Engineer: The target is a RelE/ParE family toxin from a Eubacteriales type II toxin-antitoxin system: MSEREQYRLVISKRAAFQLRNHAVFAARLEERLAQRLMSDFQNAAEALTRMPFQAPYFDSDILPRKVYRKLLFGKRYLMLYKVQGQTIYIEFVADCRQDDTWLLQ

The starting antibody Fv is: VH: QVQLVQSGAEVKKPGASVKVSCKASGYTFTIYYIHWVRQAPGQGLEWMGRIYPNGGDTKYAPRLQDRVTMTRDTSTSTVYMELSSLRSEDTAVYYCARDYILSPFDYWGQGTTVTVSS VL: DVVMTQSPLSLPVTLGQPASISCKSSQSLDFENVENNLHWFQQRPGQSPRRLIYKNYPDDSGVPDRFSGSGSGTDFTLKISRVEAEDVGVYYCMQDFHTPPTFGQGTRLEIK

Backbone model:
């Protein structure tokens, strides 16, 4: 018996590249920081498959309003994602302390 | 260094149950899905289900849903797959495989042969 | 379930020549801005399946660069630019986007 329907999770090429870059940067400081980042990301992503609408909309002059949601994970990272049908699209992974220039990549 | 080591071969009679283990090492156990995939003699690969070890959430193949149970023990980094009400068509090699969103199905266990005698 | 259909099912190849294996899905695996969710596995005689590369991703450890994948939508191809003796085995495509994950029937590659 299925307890509940879960959403399918996909990651864009851009978000995957951004996540890998953050992990590389963290690993240059300490390998455990990169491991923690990857762990925090995966746990946050898994939680989204069960609760896709819990995160607030991300307001920006660059992206369409009321499309992307912002989920913070770990101490200093965020992911932007959208939900279409039964699929969650993770489109960006950024460091919270950066300017919004990562939206232009 | 990443390893998935499975328990040894099993011979069972129809109607019995089998429980196969998959012990993980060399990585952060809790954040990788573990999938189970079986292969009947001379046949292709059939997905059975998966478990997310952090929290123990599971998803099973619909045709096996009433007979399969997957569990984990985070203290030993081990996943278990139990298949009940065994039939001769359950004779197969059973594999565990890990899955992360950036590296799906990248490491597989060595396989566990389960033989259900007629 | 999404049905994955491979062809050919048996592929005898002369050493050093290229090989090509087709995989077709009963539903589209394409999504905007996302690589298709199709993977290829190699199973050598007596061994577990091993993930080959799905594409030119540089971090696929231990997979020779003579293997490449291509395709989109419902049509996918695995290519081996120069077949070597160690390439003998069965090759499976798999999709993991639609639930449940499903495999093709397998293509047995043999040396002539």
């Amino acid at each position: 018996m299925s307890e509940r329907e879960q959403y399918r999770l996909v990651i864009s090429k851009r978000a995957a590249f951004q996540l890998r870059n953050h992990a590389v940067f963290a690993a240059r400081l300490e390998e455990r920081l990169a491991q923690r980042l990857m762990s925090d990301f995966q746990n946050a992503a898994e939680a989204l498959t069960r609760m896709p609408f819990q995160a607030p909309y991300f307001d920006s002059d660059i992206l369409p309003r009321k499309v992307y949601r912002k989920l913070l994970f770990g101490k200093r990272y965020l992911m932007l994602y959208k939900v279409q049908g039964q699929t969650i699209y993770i489109e960006f992974v950024a460091d919270c302390r950066q300017d919004d220039t990562w939206l232009l990549q | 260094q990443v390893q998935l080591v499975q328990s040894g071969a099993e011979v069972k009679k129809p109607g019995a149950s089998v429980k196969v283990s998959c012990k993980a090492s060399g990585y952060t156990f809790t954040i990788y899905y573990i999938h189970w995939v079986r292969q009947a003699p001379g046949q292709g690969l059939e997905w059975m289900g998966r478990i997310y070890p952090n929290g123990g959430d599971t998803k099973y193949a619909p045709r096996l849903q009433d007979r399969v149970t997957m569990t984990r023990d985070t203290s030993t980094s081990t996943v278990y797959m139990e298949l009940s009400s065994l039939r001769s068509e359950d004779t197969a090699v059973y594999y565990c495989a890990r899955d992360y969103i950036l590296s799906p199905f990248d490491y597989w266990g060595q396989g566990t042969t389960v033989t259900v005698s007629s | 379930d999404v049905v994955m259909t491979q062809s050919p099912l048996s592929l005898p190849v002369t050493l050093g020549q290229p090989a090509s294996i087709s995989c077709k899905s009963s539903q589209s695996l394409d999504f905007e801005n996302v690589e298709n969710n199709l993977h290829w596995f190699q199973q050598r005689p007596g061994q577990s399946p091993r993930r080959l590369i799905y594409k030119n991703y540089p971090d696929d450890s231990g997979v020779p660069d003579r293997f490449s994948g291509s395709g989109s939508g419902t049509d996918f191809t695995l290519k081996i630019s120069r077949v070597e003796a160690e390439d003998v085995g069965v090759y499976y495509c798999m999709q993991d986007f639609h639930t449940p994950p499903t495999f093709g029937q397998g293509t047995r590659l043999e040396i002539k």

Where do they meet?

Analyst: Heavy-chain Ile101 and Leu102 in CDR-H3 cover a hydrophobic patch around target Ile11, Leu19 and Phe41. CDR-H1 and CDR-H2 face the target helix bearing Gln42, Asn43 and Glu46, while the light chain lies along target Val10 and Lys13. Numbering is sequential along each chain. Every structure and outcome here is computed, with nothing measured.

Engineer: How does heavy-chain Gly55→Ser in CDR-H2 fare?

Analyst: It ranks better and becomes the current lead. Glycine has no consistent target contact, whereas serine grazes target Glu46 and Arg50. A small hydroxyl may suit these charged neighbours, though such faint contact explains little.

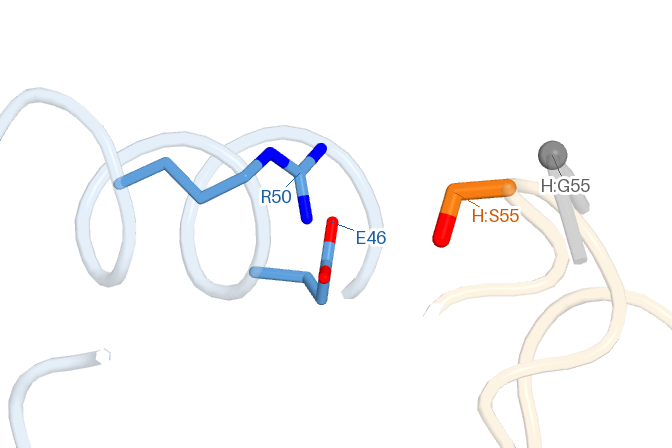
Heavy-chain Gly55→Ser beside target Glu46 and Arg50, with the old residue gray, the new one orange and target residues blue. In every panel, a dashed line is a polar contact in that particular model; a bond that most other predictions lack is treated as absent in the text.

Engineer: What about heavy-chain Ile101→Phe?

Analyst: It is predicted to be very damaging. Isoleucine nestles against target Leu9, Ile11 and Phe41, while the phenylalanine candidate cannot be placed reliably. The patch probably lacks room for a rigid ring.

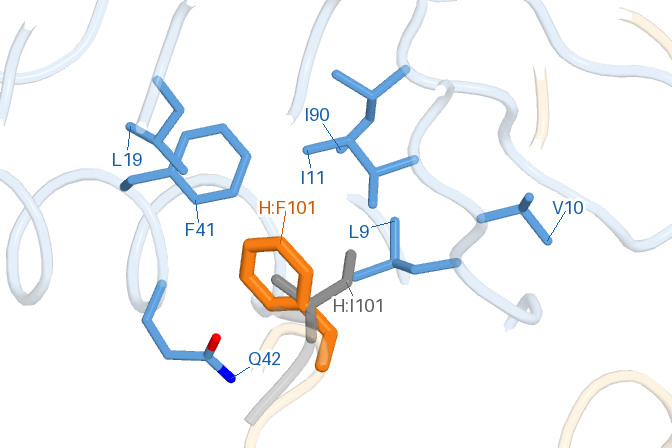
Heavy-chain Ile101→Phe among target Leu9, Ile11 and Phe41.

Engineer: And heavy-chain Ile101→Tyr?

Analyst: That ranks far worse too, with no dependable binding arrangement. Tyrosine brings similar bulk plus a hydroxyl, which would be costly to bury among the nonpolar groups isoleucine touches.

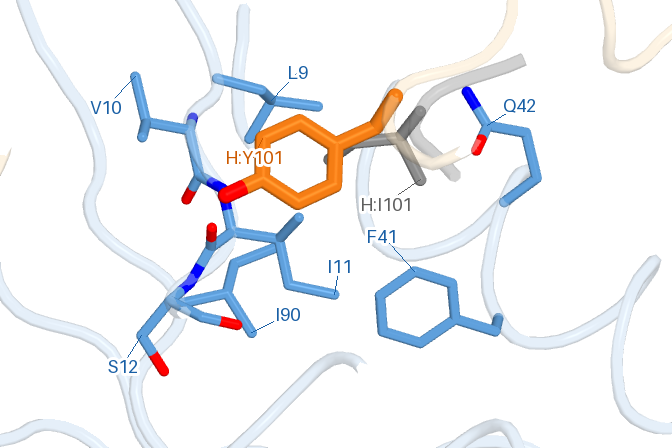
Heavy-chain Ile101→Tyr overlaid on the earlier pose, near target Leu9, Ile11 and Phe41.

Engineer: What does light-chain Asp96→Trp do in CDR-L3?

Analyst: It is computed to be strongly unfavorable. Aspartate has no regular target partner and the new complex is uncertain, so contacts do not explain this. The large indole might disturb neighbouring loops.

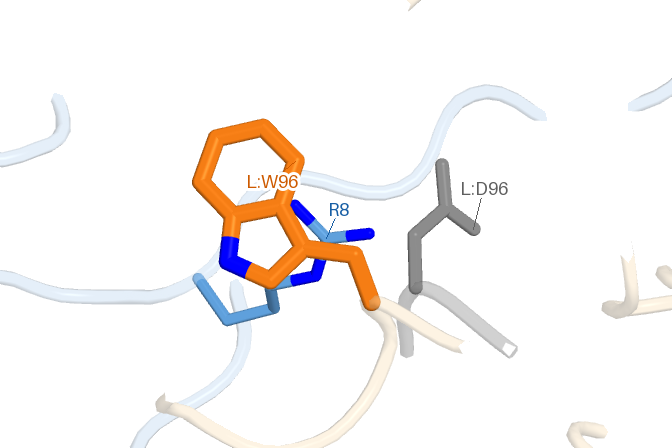
Light-chain Asp96→Trp near target Arg8.

Engineer: Suppose heavy-chain Ile101→Ser comes with light-chain Asp96→Tyr.

Analyst: The pair ranks far worse and yields no trustworthy pose. Serine would leave isoleucine's hydrophobic patch underfilled, and tyrosine again puts a ring at light-chain position 96. Either could be responsible.

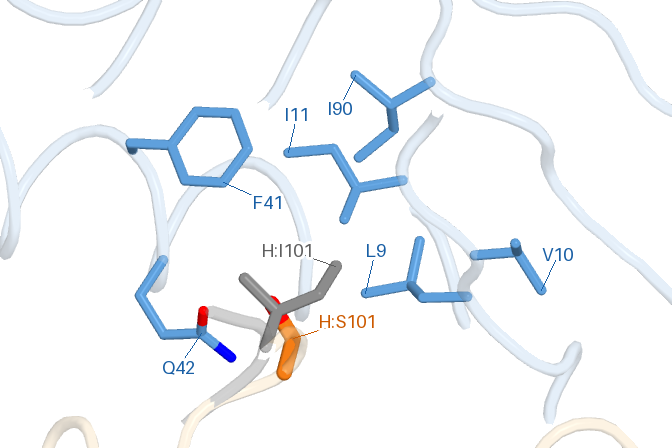
Heavy-chain Ile101→Ser overlaid on the earlier pose, near target Leu9, Ile11 and Phe41.

Engineer: How about heavy-chain Leu102→Phe with light-chain Lys55→Val in CDR-L2?

Analyst: Together they are predicted to be highly damaging. Leucine rests against target Ile11, Ala16, Leu19 and Arg20, with a backbone hydrogen bond to that arginine, while the lysine only brushes target Ile11. The candidate's placement is unresolved, and the two effects cannot be separated.

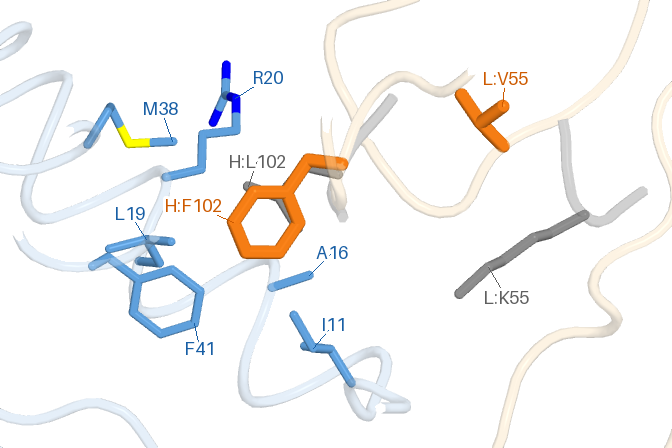
Heavy-chain Leu102→Phe and light-chain Lys55→Val with target Ile11, Ala16, Leu19 and Arg20.

Engineer: What happens with heavy-chain Asp57→Tyr and light-chain His98→Phe?

Analyst: This candidate is predicted to be advantageous, and both edits join the current lead. In CDR-H2, aspartate hydrogen-bonds to target Gln6 but sits near the like charge of target Glu46. Tyrosine lies against target Met1, Ser2, Gln6 and Arg50 and hydrogen-bonds to the Met1 backbone. Target Glu46 also gains packing from heavy-chain Tyr33 and a hydrogen bond from heavy-chain Ser55.

In CDR-L3, histidine and phenylalanine both just skim target Arg8. Less repulsion and more packing around the tyrosine are plausible reasons, but neither edit is isolated.

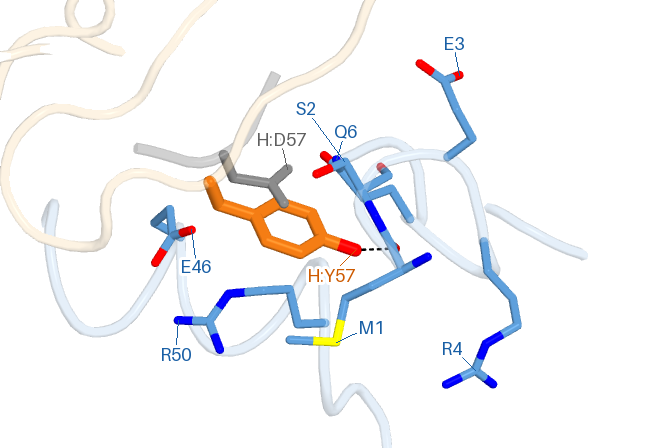
Heavy-chain Asp57→Tyr with target Met1, Gln6, Glu46 and Arg50.

Engineer: And heavy-chain Ile31→Val with heavy-chain Tyr100→Arg?

Analyst: That ranks far better, so the current lead takes both. In CDR-H1, valine keeps isoleucine's contact with target Ser39 but drops Gln42. In CDR-H3, arginine lies against target Met38 and Gln42 as tyrosine does, presumably using its long aliphatic stem, but lacks the hydrogen bond to the Met38 backbone.

Elsewhere, heavy-chain Leu102 reaches target Met38, light-chain Glu35 reaches target Ala16, and the light-chain Phe31 backbone bonds to target Lys13, while heavy-chain Arg50 loses its bond to target Gln6. The local contacts do not explain the gain, which may reflect the wider interface settling.

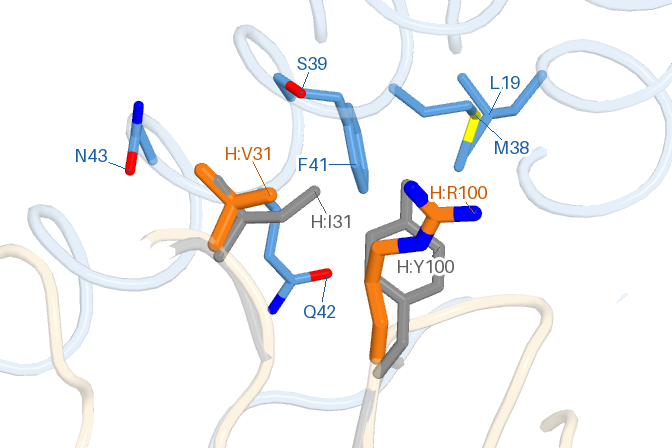
Heavy-chain Tyr100→Arg and Ile31→Val beside target Met38, Ser39 and Gln42.

Engineer: What does heavy-chain Leu102→Phe do alone?

Analyst: It is computed to be unfavorable, so leucine stays. Both side chains touch target Ala16, Leu19, Arg20 and Met38. However, heavy-chain Arg100 leaves target Met38, and target Lys13 loses its hydrogen bond with light-chain Phe31 and salt bridge with light-chain Glu35. Although heavy-chain Arg50 regains its bond to target Gln6, the ring seems to fit at the expense of other contacts.

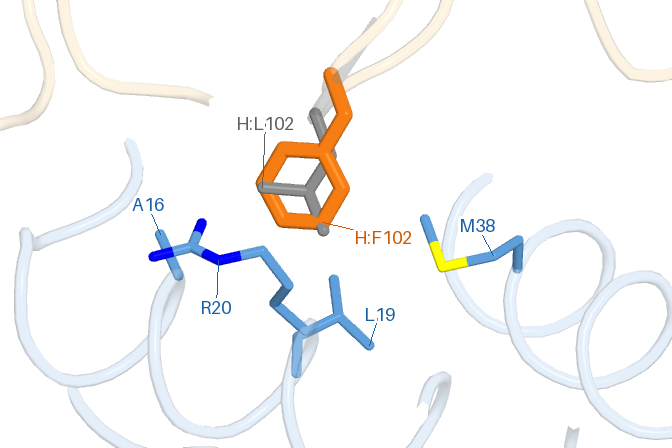
Heavy-chain Leu102→Phe among target Ala16, Leu19, Arg20 and Met38.

Engineer: How does heavy-chain Tyr52→Phe in CDR-H2 compare?

Analyst: It is predicted to be tolerated, ranking about level, and the current lead keeps tyrosine. The ring still covers target Gln42 and Glu46, while the hydrogen bonds to target Asn43 and its backbone disappear. The hydroxyl apparently adds little overall.

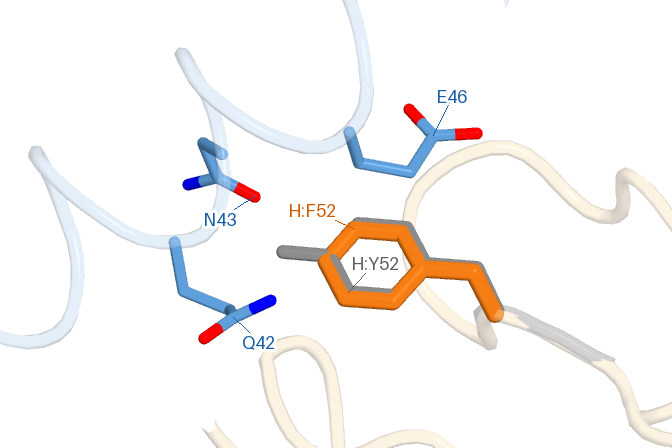
Heavy-chain Tyr52→Phe beside target Gln42, Asn43 and Glu46.

Engineer: What about heavy-chain Tyr57→Asp with light-chain Phe31→Glu in CDR-L1?

Analyst: The candidate ranks far worse. Aspartate holds neither of tyrosine's contacts with target Gln6 and Arg50, and glutamate only grazes target Tyr89, without phenylalanine's backbone bond to target Lys13. The antibody shifts, giving heavy-chain Arg100 new hydrogen bonds while heavy-chain Val31 and Tyr52 lose contacts along the helix. Trading either ring for an acid could contribute.

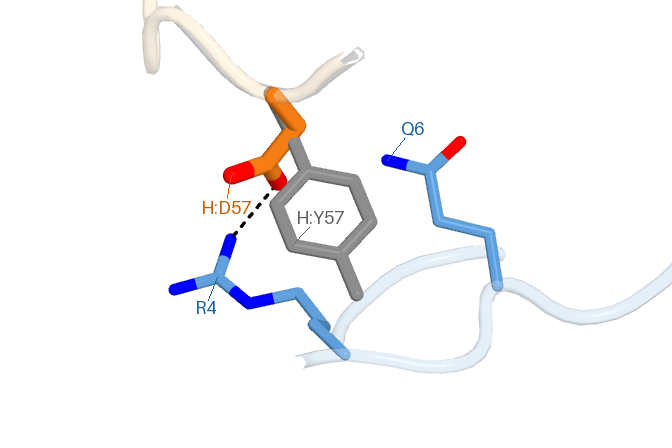
Heavy-chain Tyr57→Asp near target Arg4 and Gln6, with the old binder overlaid on the new pose.

Engineer: And heavy-chain Tyr52→Ala?

Analyst: It is computed to be very unfavorable. Alanine still touches target Glu46 but loses Gln42 and Asn43, and backbone bonds from heavy-chain Thr58 and light-chain Phe31 also go. Since phenylalanine is tolerated, the ring's packing appears to be what matters.

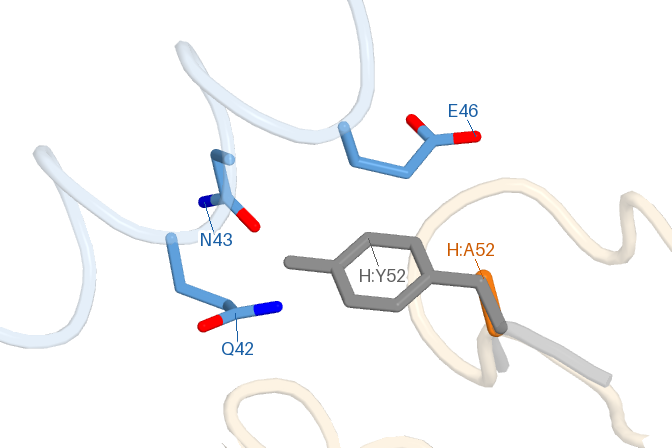
Heavy-chain Tyr52→Ala beside target Gln42, Asn43 and Glu46.

Engineer: Suppose heavy-chain Tyr57→Asp accompanies light-chain Tyr57→Gln.

Analyst: That is predicted to be severely damaging. The heavy-chain ring contacts target Gln6 and Arg50, and the light-chain ring, in CDR-L2, contacts target Arg20. With both replaced, no convincing pose emerges. Aromatic faces pair well with arginine, so either loss may matter.

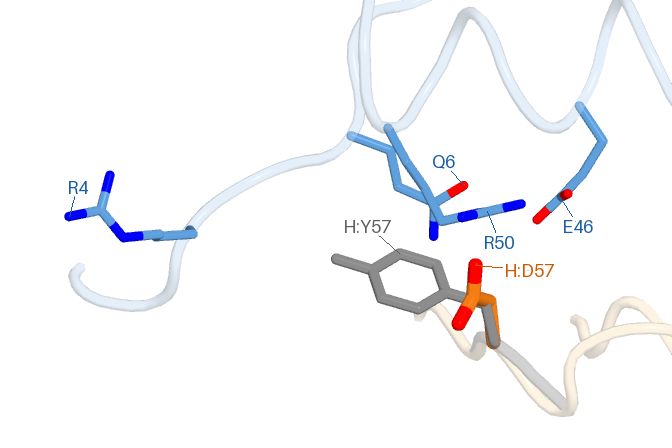
Heavy-chain Tyr57→Asp overlaid on the earlier pose, near target Gln6, Glu46 and Arg50.

Engineer: How do heavy-chain Ile101→Tyr and light-chain Phe98→Gln fare?

Analyst: They rank far worse, leaving the docking uncertain. Isoleucine fits against target Ile11 and Phe41, and phenylalanine now rests on target Arg8. The tyrosine edit is already damaging alone in an earlier lead, so this says little about glutamine.

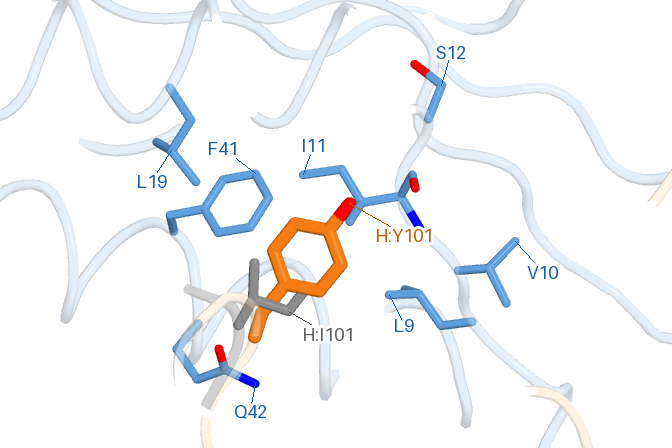
Heavy-chain Ile101→Tyr overlaid on the earlier pose, near target Ile11, Phe41 and Gln42.

Engineer: What of heavy-chain Tyr52→Ile with heavy-chain Thr58→Asn?

Analyst: This CDR-H2 pair is computed to be strongly unfavorable, with no reliable placement. Branched isoleucine may not reproduce the ring's flat contact with target Gln42 and Glu46. Threonine bonds to target Gln6 through its backbone, so asparagine could act through loop shape, but its share is unknown.

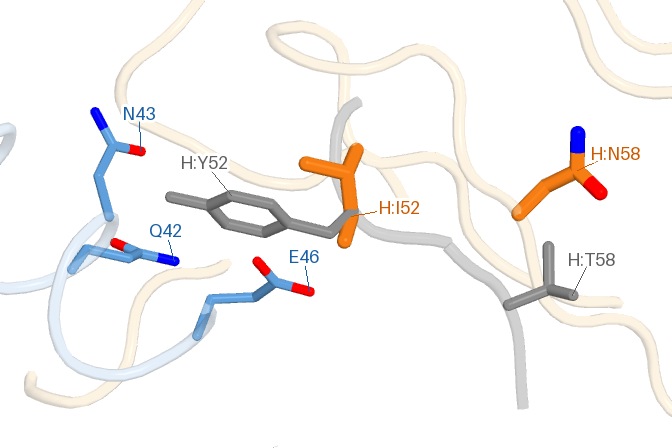
Heavy-chain Tyr52→Ile and Thr58→Asn with target Gln42, Asn43 and Glu46.

Engineer: And heavy-chain Val31→Gln with light-chain Glu35→Gln?

Analyst: That ranks far worse, and the modelled complex is uncertain. Valine touches target Ser39. The CDR-L1 glutamate lies along target Ile11, Lys13 and Ala16, pairing backbones with Ile11 and forming a salt bridge with Lys13. Neutral glutamine would forfeit that bridge, though the longer, polar replacement for valine may also hurt.

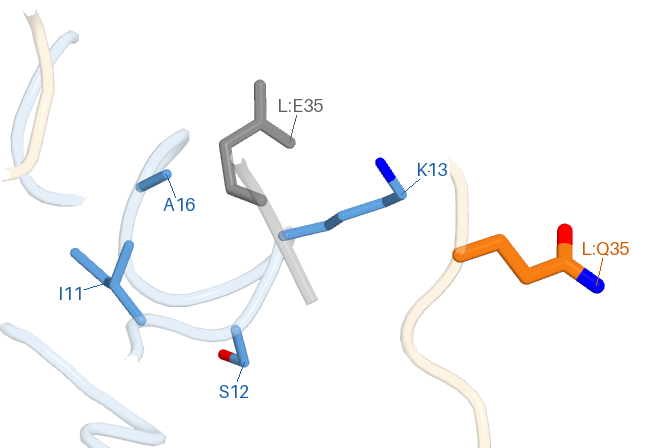
Light-chain Glu35→Gln overlaid on the earlier pose, near target Ile11, Lys13 and Ala16.

Engineer: Which design ranks best overall?

Analyst: The one carrying heavy-chain Ile31→Val, Gly55→Ser, Asp57→Tyr and Tyr100→Arg, plus light-chain His98→Phe. It ranks far better than the start and has a confidently predicted interface: VH: QVQLVQSGAEVKKPGASVKVSCKASGYTFTVYYIHWVRQAPGQGLEWMGRIYPNSGYTKYAPRLQDRVTMTRDTSTSTVYMELSSLRSEDTAVYYCARDRILSPFDYWGQGTTVTVSS VL: DVVMTQSPLSLPVTLGQPASISCKSSQSLDFENVENNLHWFQQRPGQSPRRLIYKNYPDDSGVPDRFSGSGSGTDFTLKISRVEAEDVGVYYCMQDFFTPPTFGQGTRLEIK

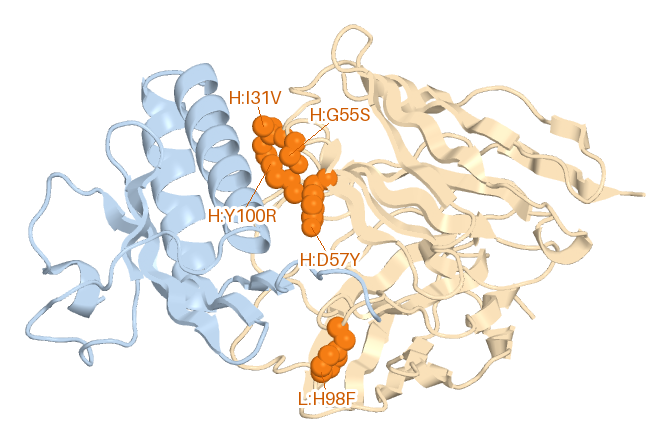
The final complex, with the target pale blue, the binder pale orange and side chains that differ from the start as orange spheres.

Engineer: So what does this target want from a binder?

Analyst: The predictions favor aliphatic side chains on the hydrophobic patch, namely heavy-chain Ile101 and Leu102. Along the helix they favor a ring at heavy-chain position 52, with the hydroxyl optional, and a small polar Ser55 on the same chain beside target Glu46.

With less certainty, because the evidence comes from paired edits, they favor heavy-chain Val31, Tyr57 and Arg100, light-chain Glu35 opposite target Lys13, and rings at light-chain positions 31, 57 and 98.

They argue against rings at heavy-chain positions 101 and 102, alanine at heavy-chain 52 and tryptophan at light-chain 96, and probably against an acid at heavy-chain 57, close to target Glu46.